Researcher: How does an antibody grip a site where exposed nonpolar and aromatic side chains lie among arginines and glutamines? The target is a DUF2188 domain-containing protein from Variovorax.

Target sequence: MTATVVQLDLPPDWSCWLELQQTADGAYAGKAELREGAAQRCVLVIAQQPSREAALERLKFRAEYFIQEWAMRQRRGAVPPR

Starting antibody Fv: VH: QVQLQESGPGLVKPSETLSLTCTVSGGSVIRIPDWWGWIRQPPGKGLEWIGSIFLDGETIYNPSLKSRVTISVDTSKNQFSLKMNSMTAADTAVYYCARLGFYEDSTGSYYVGGVIDYWGQGTLVTVSS VL: QSALTQPPSVSGAPGQRVAISCTGSSANNIEDNYVHWYQQLPRTAPKLLIYGSSNRPSGVPDRFSGSQSGTSASLVITGLQPEDEADYFCQSFDWLKSIVVFGTGTKVTVL

Folding the sequences together gives this model.
Amino acid sequence: MTATVVQLDLPPDWSCWLELQQTADGAYAGKAELREGAAQRCVLVIAQQPSREAALERLKFRAEYFIQEWAMRQRRGAVPPR
Amino acid sequence: QVQLQESGPGLVKPSETLSLTCTVSGGSVIRIPDWWGWIRQPPGKGLEWIGSIFLDGETIYNPSLKSRVTISVDTSKNQFSLKMNSMTAADTAVYYCARLGFYEDSTGSYYVGGVIDYWGQGTLVTVSS
Amino acid sequence: QSALTQPPSVSGAPGQRVAISCTGSSANNIEDNYVHWYQQLPRTAPKLLIYGSSNRPSGVPDRFSGSQSGTSASLVITGLQPEDEADYFCQSFDWLKSIVVFGTGTKVTVL
């Protein structure tokens, strides 16, 4: 499976690379990489979604949240896992 | 520290519905990207994941249990809940609520979901006449 | 739903090394997914012991270590102590099926 860039209207320098599959029961599941420039910052797992459109909607919401949290961590320095 | 506490009845009659609630303290159920889950363990046996919920209401369930399980979240009470219909003696187990958080790997990449970083203390549910 | 395969039990004397395997199958392949480990002391809830296949949370002694290669992961306890007598479970998330998968569990006995 090859990840492809998806257009999620993210802040500058951020991209999302998605590997999405339709499972045997017709749902959509996938794995997404959020990159800042060339650097992988986060891997997101998309759970069982009823359509590709629903999967992308969920992904955008979660990607935006991560990017906000990342920006806050950079202002505070290194932030350990909670 | 995040703490999770199960509450609900310890005894359920056959064919009735189990209803459990997990109260979260020291943290929030609306914290993205956390998932919140239920896991059970029959006495002397292994762990079985029941299902998980994200704050927006999205659920994923163990396929073997999906037909009789509902998980819900109440953000105003900082709680999430389990309902399991048609209980039988085979459902007797300790039930745990849990947080499925995110983690950072050795390369500095973050991974969302899939690790259970906080467990409740567990509550025994016995299904008996 | 299939589980990850672990040996039912392992044992060792105090100070010895024990290893616990966690093996995926074609149905539950862990090759592309991290494995996490939990320790469950008698009559208590499990607690996170190793995450991301090899990372120790704060407070976990360095005699516990994890590794992963291909379809198999391993938890190693060196310098075995009486308090390490517990059940140990591996766990992964299967992103294709969107499910949490536990291992079958291993009882560690300290002789």

Modeller: It has to cover the greasy patches on strand and helix while leaving the polar groups with partners or water. Every structure and binding effect here is computed, not measured. HC and LC mark the antibody's heavy and light chains, each numbered sequentially, and each round compares a swap with the working design, the best so far.

Researcher: What does LC S98I do? That CDR-L3 serine grazes target A29, I46, A47 and Q48.

Modeller: It is expected to hurt, and the complex no longer has a reliable pose. A branched, nonpolar side chain may crowd a spot suited to a small hydroxyl.

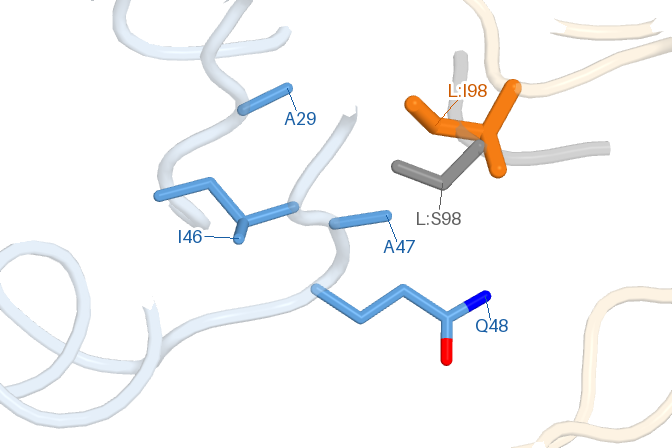
LC S98I beside target A29 and I46 to Q48, with the old side chain gray, the new one orange and target residues blue. Here and below, any dashes link polar atoms that lie close in one sampled model; only those that persist from model to model count as bonds in the text.

Researcher: And HC I60F, in CDR-H2, where isoleucine brushes target A47 and Q48?

Modeller: That is expected to hurt badly. The binding arrangement becomes uncertain, perhaps because a rigid ring cannot fit against this target loop.

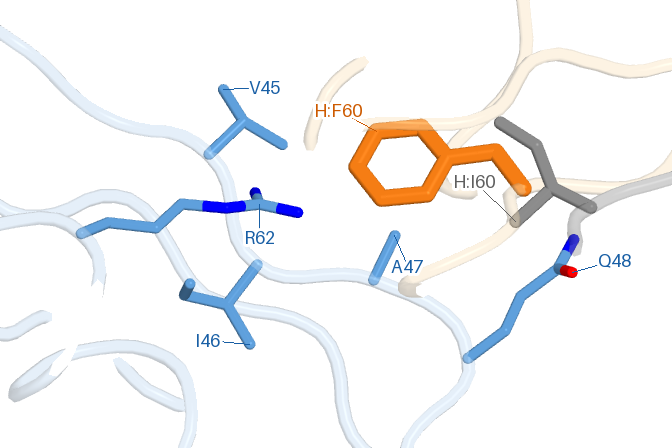
HC I60F with target V45 to Q48 and R62.

Researcher: HC F54, also in CDR-H2, rests against target R62. What about F54R?

Modeller: The swap is expected to hurt, leaving no dependable pose. An aromatic face suits arginine, whereas another positive charge probably repels it.

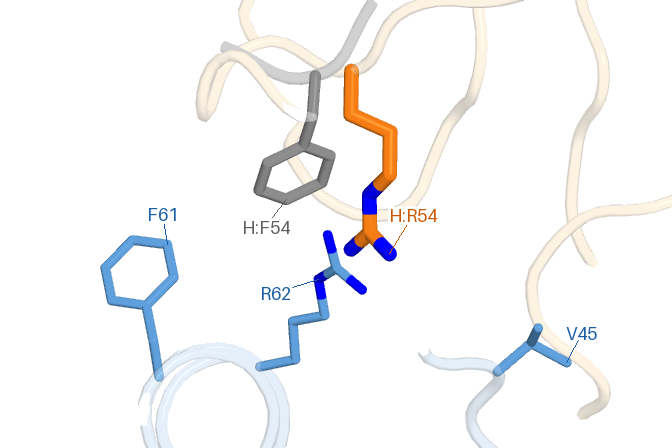
HC F54R with target V45, F61 and R62.

Researcher: How does HC R31N fare? This CDR-H1 arginine skims target Y65.

Modeller: Predicted binding is essentially unchanged, so arginine stays. Asparagine finds no lasting partner, suggesting that the glancing contact contributes little.

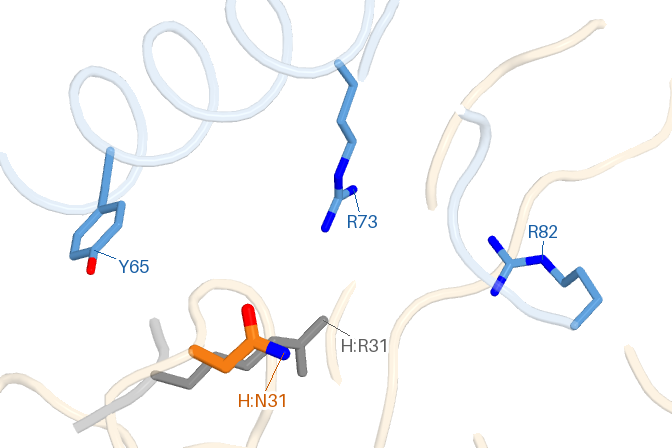
HC R31N with target Y65, R73 and R82.

Researcher: In CDR-L3, LC F93 lies against target V45. What happens with F93S?

Modeller: Losing the ring is expected to hurt. The docking becomes doubtful, plausibly because serine is too small and polar to cover the valine.

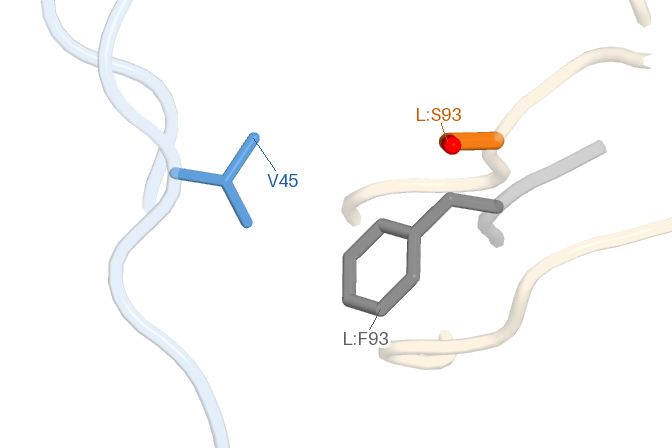
LC F93S with target V45.

Researcher: What about HC Y111V, replacing the CDR-H3 tyrosine that leans on target V43?

Modeller: It is expected to hurt, and no trustworthy pose emerges. Valine is nonpolar, but may lack the ring's reach and breadth.

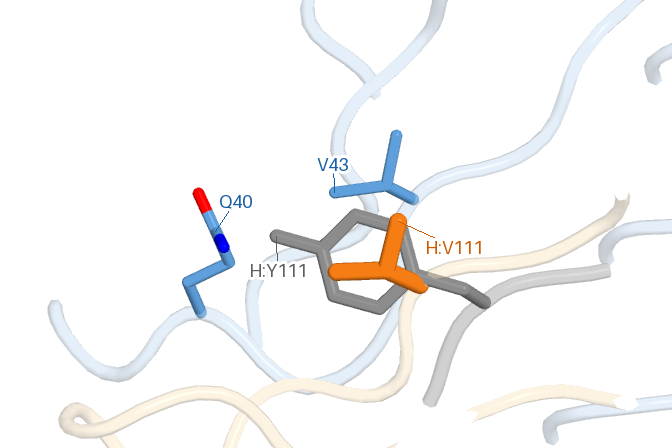
HC Y111V with target Q40 and V43.

Researcher: LC K97, in CDR-L3, has no consistent target partner. What does K97Y do?

Modeller: Tyrosine is expected to hurt, with the antibody's placement left uncertain. The contacts do not explain why.

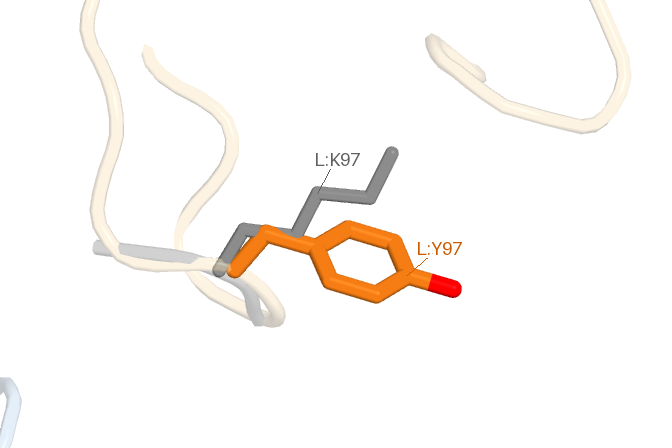
LC K97Y, with no target residue near enough to draw.

Researcher: And HC D117G, where the CDR-H3 aspartate only brushes target R82?

Modeller: It is expected to make little difference and is not kept. Glycine has no stable contact, and the pose shifts. HC Y111 gains backbone hydrogen bonding with target V43, while HC S109 and Y110 lose hydrogen bonds to target Q40 and R41, respectively. Gains and losses may cancel.

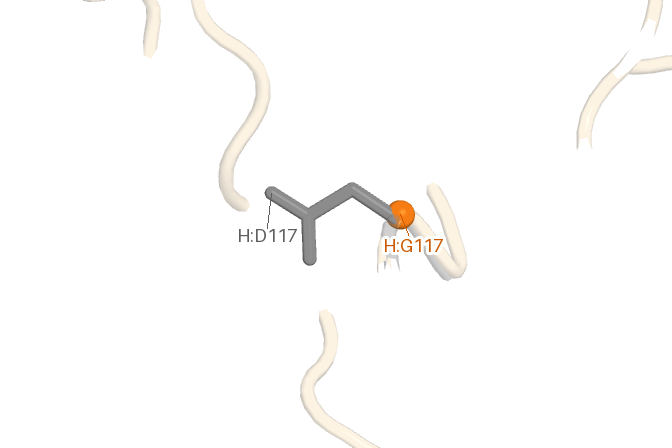
HC D117G, with the old binder laid onto the new pose and no target residue near enough to draw.

Researcher: Back at HC I60, lightly touching target A47 and Q48, what about I60L?

Modeller: Leucine is expected to hurt. It sits more firmly against both residues, though HC P33 loses contact with target Y65. Since phenylalanine also fares worse, isoleucine's particular shape may matter more than added contact.

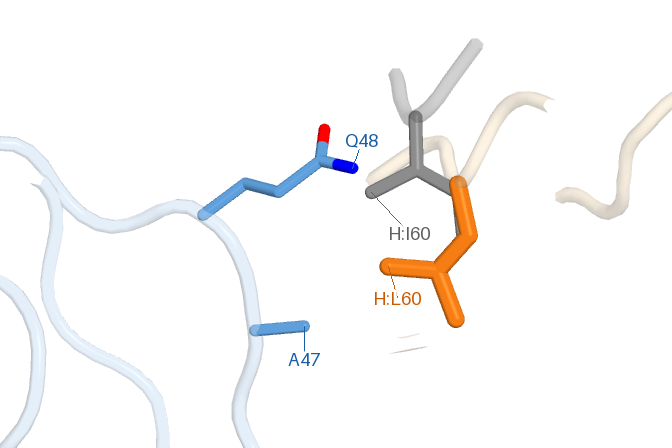
HC I60L with target A47 and Q48.

Researcher: HC I32, in CDR-H1, nestles against target F61 and Y65. How does I32L compare?

Modeller: It comes out about level in the predictions, so isoleucine remains. Leucine keeps target Y65 but loses F61, suggesting that either aliphatic shape serves at this helix.

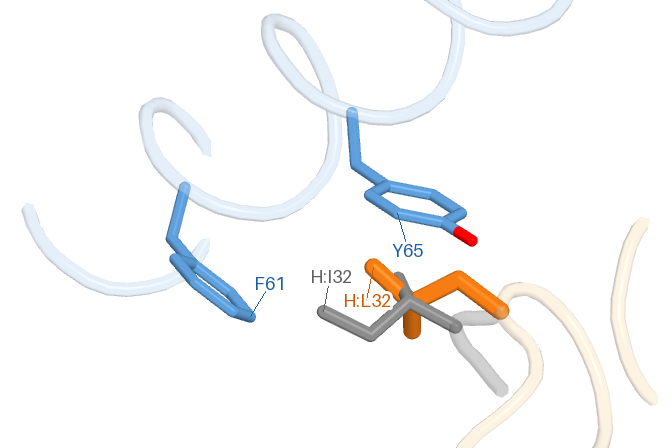
HC I32L with target F61 and Y65.

Researcher: Its neighbour HC P33 touches target Y65. What does P33F do?

Modeller: This swap is expected to help and enters the working design. Phenylalanine reaches target Y65, F66 and E69, while HC E58 gains contact with target R58. The ring probably covers aromatic helix surface that proline leaves exposed.

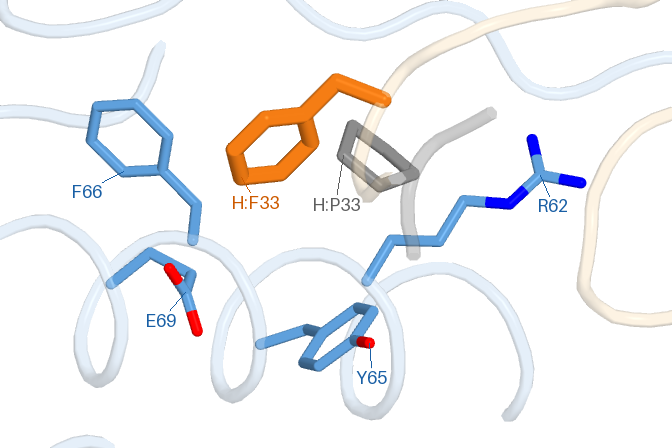
HC P33F with target R62, Y65, F66 and E69.

Researcher: What about HC Y110F? This CDR-H3 tyrosine lies against target F66 and W70, and forms backbone hydrogen bonds with target R41 and V43.

Modeller: The expected effect is neutral, and tyrosine stays. Phenylalanine preserves those interactions and also meets target C42 and R73. The ring and backbone seem to do the work, with the hydroxyl dispensable.

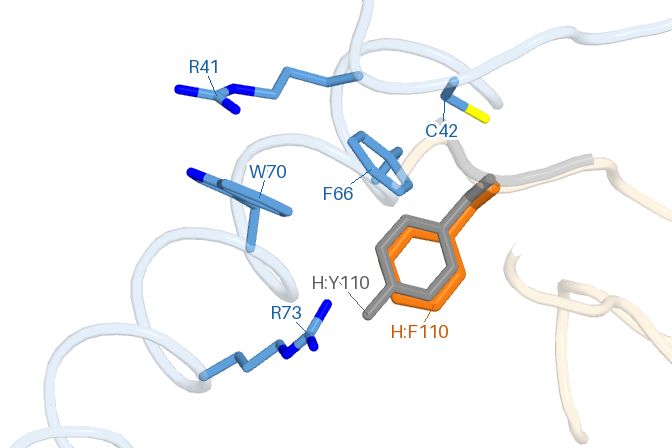
HC Y110F with target R41, C42, F66, W70 and R73.

Researcher: And HC Y61F, in CDR-H2, where tyrosine just reaches target Q48?

Modeller: No real change is predicted, so it is set aside. The faint contact fades, apparently at little cost.

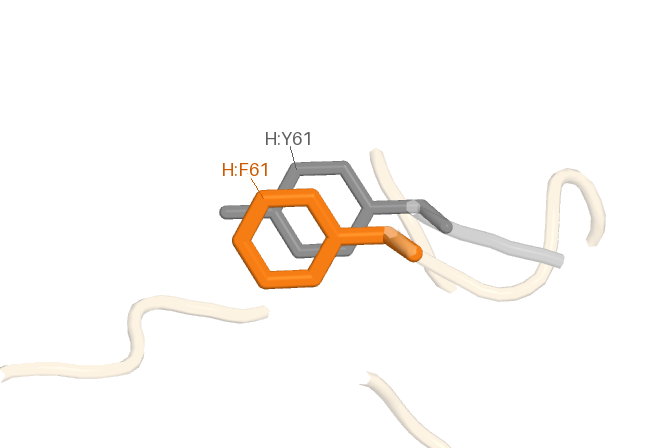
HC Y61F, with no target residue near enough to draw.

Researcher: HC F33 now covers target Y65, F66 and E69. How does F33W fare?

Modeller: Tryptophan is expected to neither help nor hurt, and phenylalanine stays. The larger ring retains target Y65 and F66 but loses E69, so meeting the aromatic residues is probably what counts.

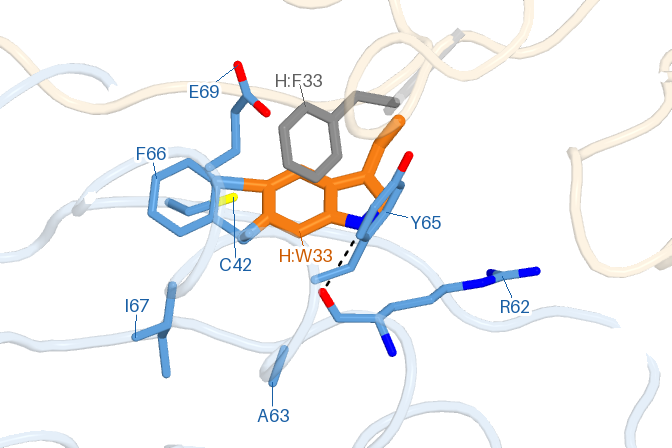
HC F33W with target residues including R62, Y65, F66 and E69.

Researcher: Returning to HC Y111, against target V43, what does Y111D do?

Modeller: Aspartate is expected to hurt. It hardly reaches target V43 and brings charge toward a nonpolar side chain. With valine also worse, a large ring appears to be preferred.

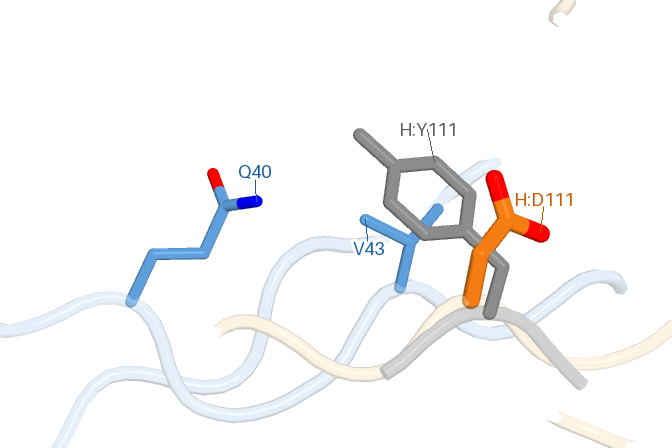
HC Y111D with target Q40 and V43.

Researcher: In CDR-H2, HC E58 contacts target A47 and R58, hydrogen-bonds to the A47 backbone and forms a salt bridge with target R62. What about E58D?

Modeller: Shortening the acid is expected to help, and the swap is carried forward. Aspartate bridges to both target R58 and R62, and trades the backbone hydrogen bond for one to target Q49. The shorter chain likely places its charge better between the arginines.

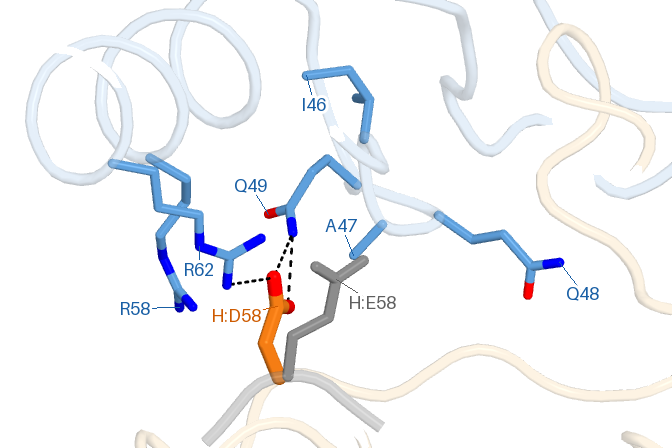
HC E58D with target I46 to Q49, R58 and R62.

Researcher: LC W95, in CDR-L3, rests on target K31, V43, L44 and V45. What does W95Y do?

Modeller: Tyrosine is expected to help and joins the working design. It touches the same residues, while HC F102 gains contact with target R82. The smaller ring may fit more comfortably, but the contacts do not settle the reason.

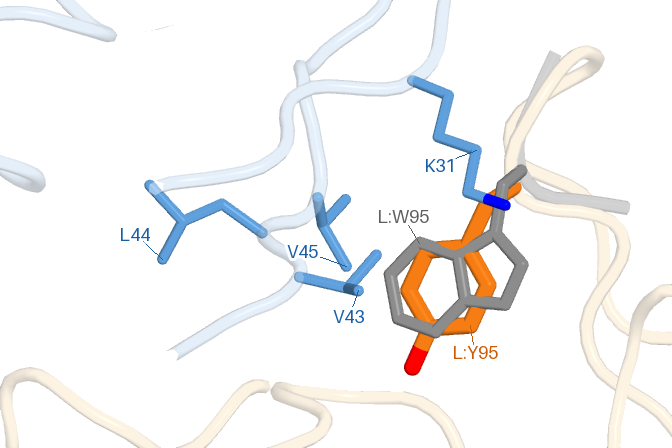
LC W95Y with target K31, V43, L44 and V45.

Researcher: Which design comes out best overall?

Modeller: The one carrying HC P33F + HC E58D + LC W95Y. Its modelled interface is confident, and it is predicted to bind far better than the starting antibody.

Final sequence: VH: QVQLQESGPGLVKPSETLSLTCTVSGGSVIRIFDWWGWIRQPPGKGLEWIGSIFLDGDTIYNPSLKSRVTISVDTSKNQFSLKMNSMTAADTAVYYCARLGFYEDSTGSYYVGGVIDYWGQGTLVTVSS VL: QSALTQPPSVSGAPGQRVAISCTGSSANNIEDNYVHWYQQLPRTAPKLLIYGSSNRPSGVPDRFSGSQSGTSASLVITGLQPEDEADYFCQSFDYLKSIVVFGTGTKVTVL

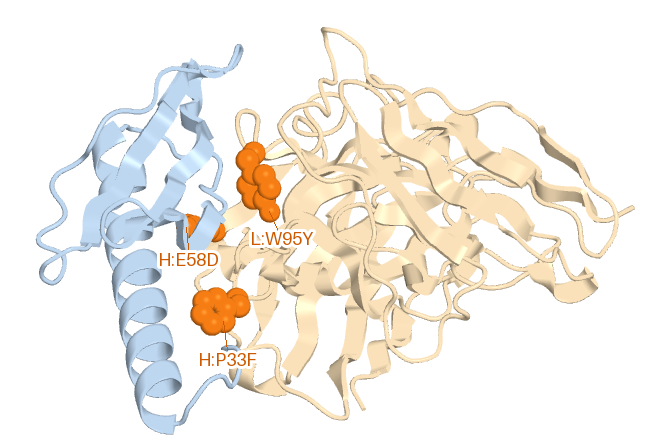
The final complex, with the target pale blue, the binder pale orange and side chains that differ from the start as orange spheres.

Researcher: What does this target want from a binder?

Modeller: The predictions favor aromatic cover on both strand and helix. HC Y111, LC F93 and LC Y95 shield the stretch from target V43 to V45, where the backbones of HC Y110 and V112 also pair with the strand. On the helix, phenylalanine or tryptophan at HC 33 meets target Y65 and F66, and tyrosine or phenylalanine at HC 110 meets target F66 and W70. Target R58 and R62 suit short acids, as at HC D56 and D58, although only position 58 is varied here, with HC F54 lying against that R62.

The predictions also favor isoleucine at HC 60, lysine at LC 97 and serine at LC 98, which in the final model hydrogen-bonds to the backbone of target I46. They argue against positive charge facing target R62, small replacements for the rings over the strand, and extra bulk beside target A47 and Q48.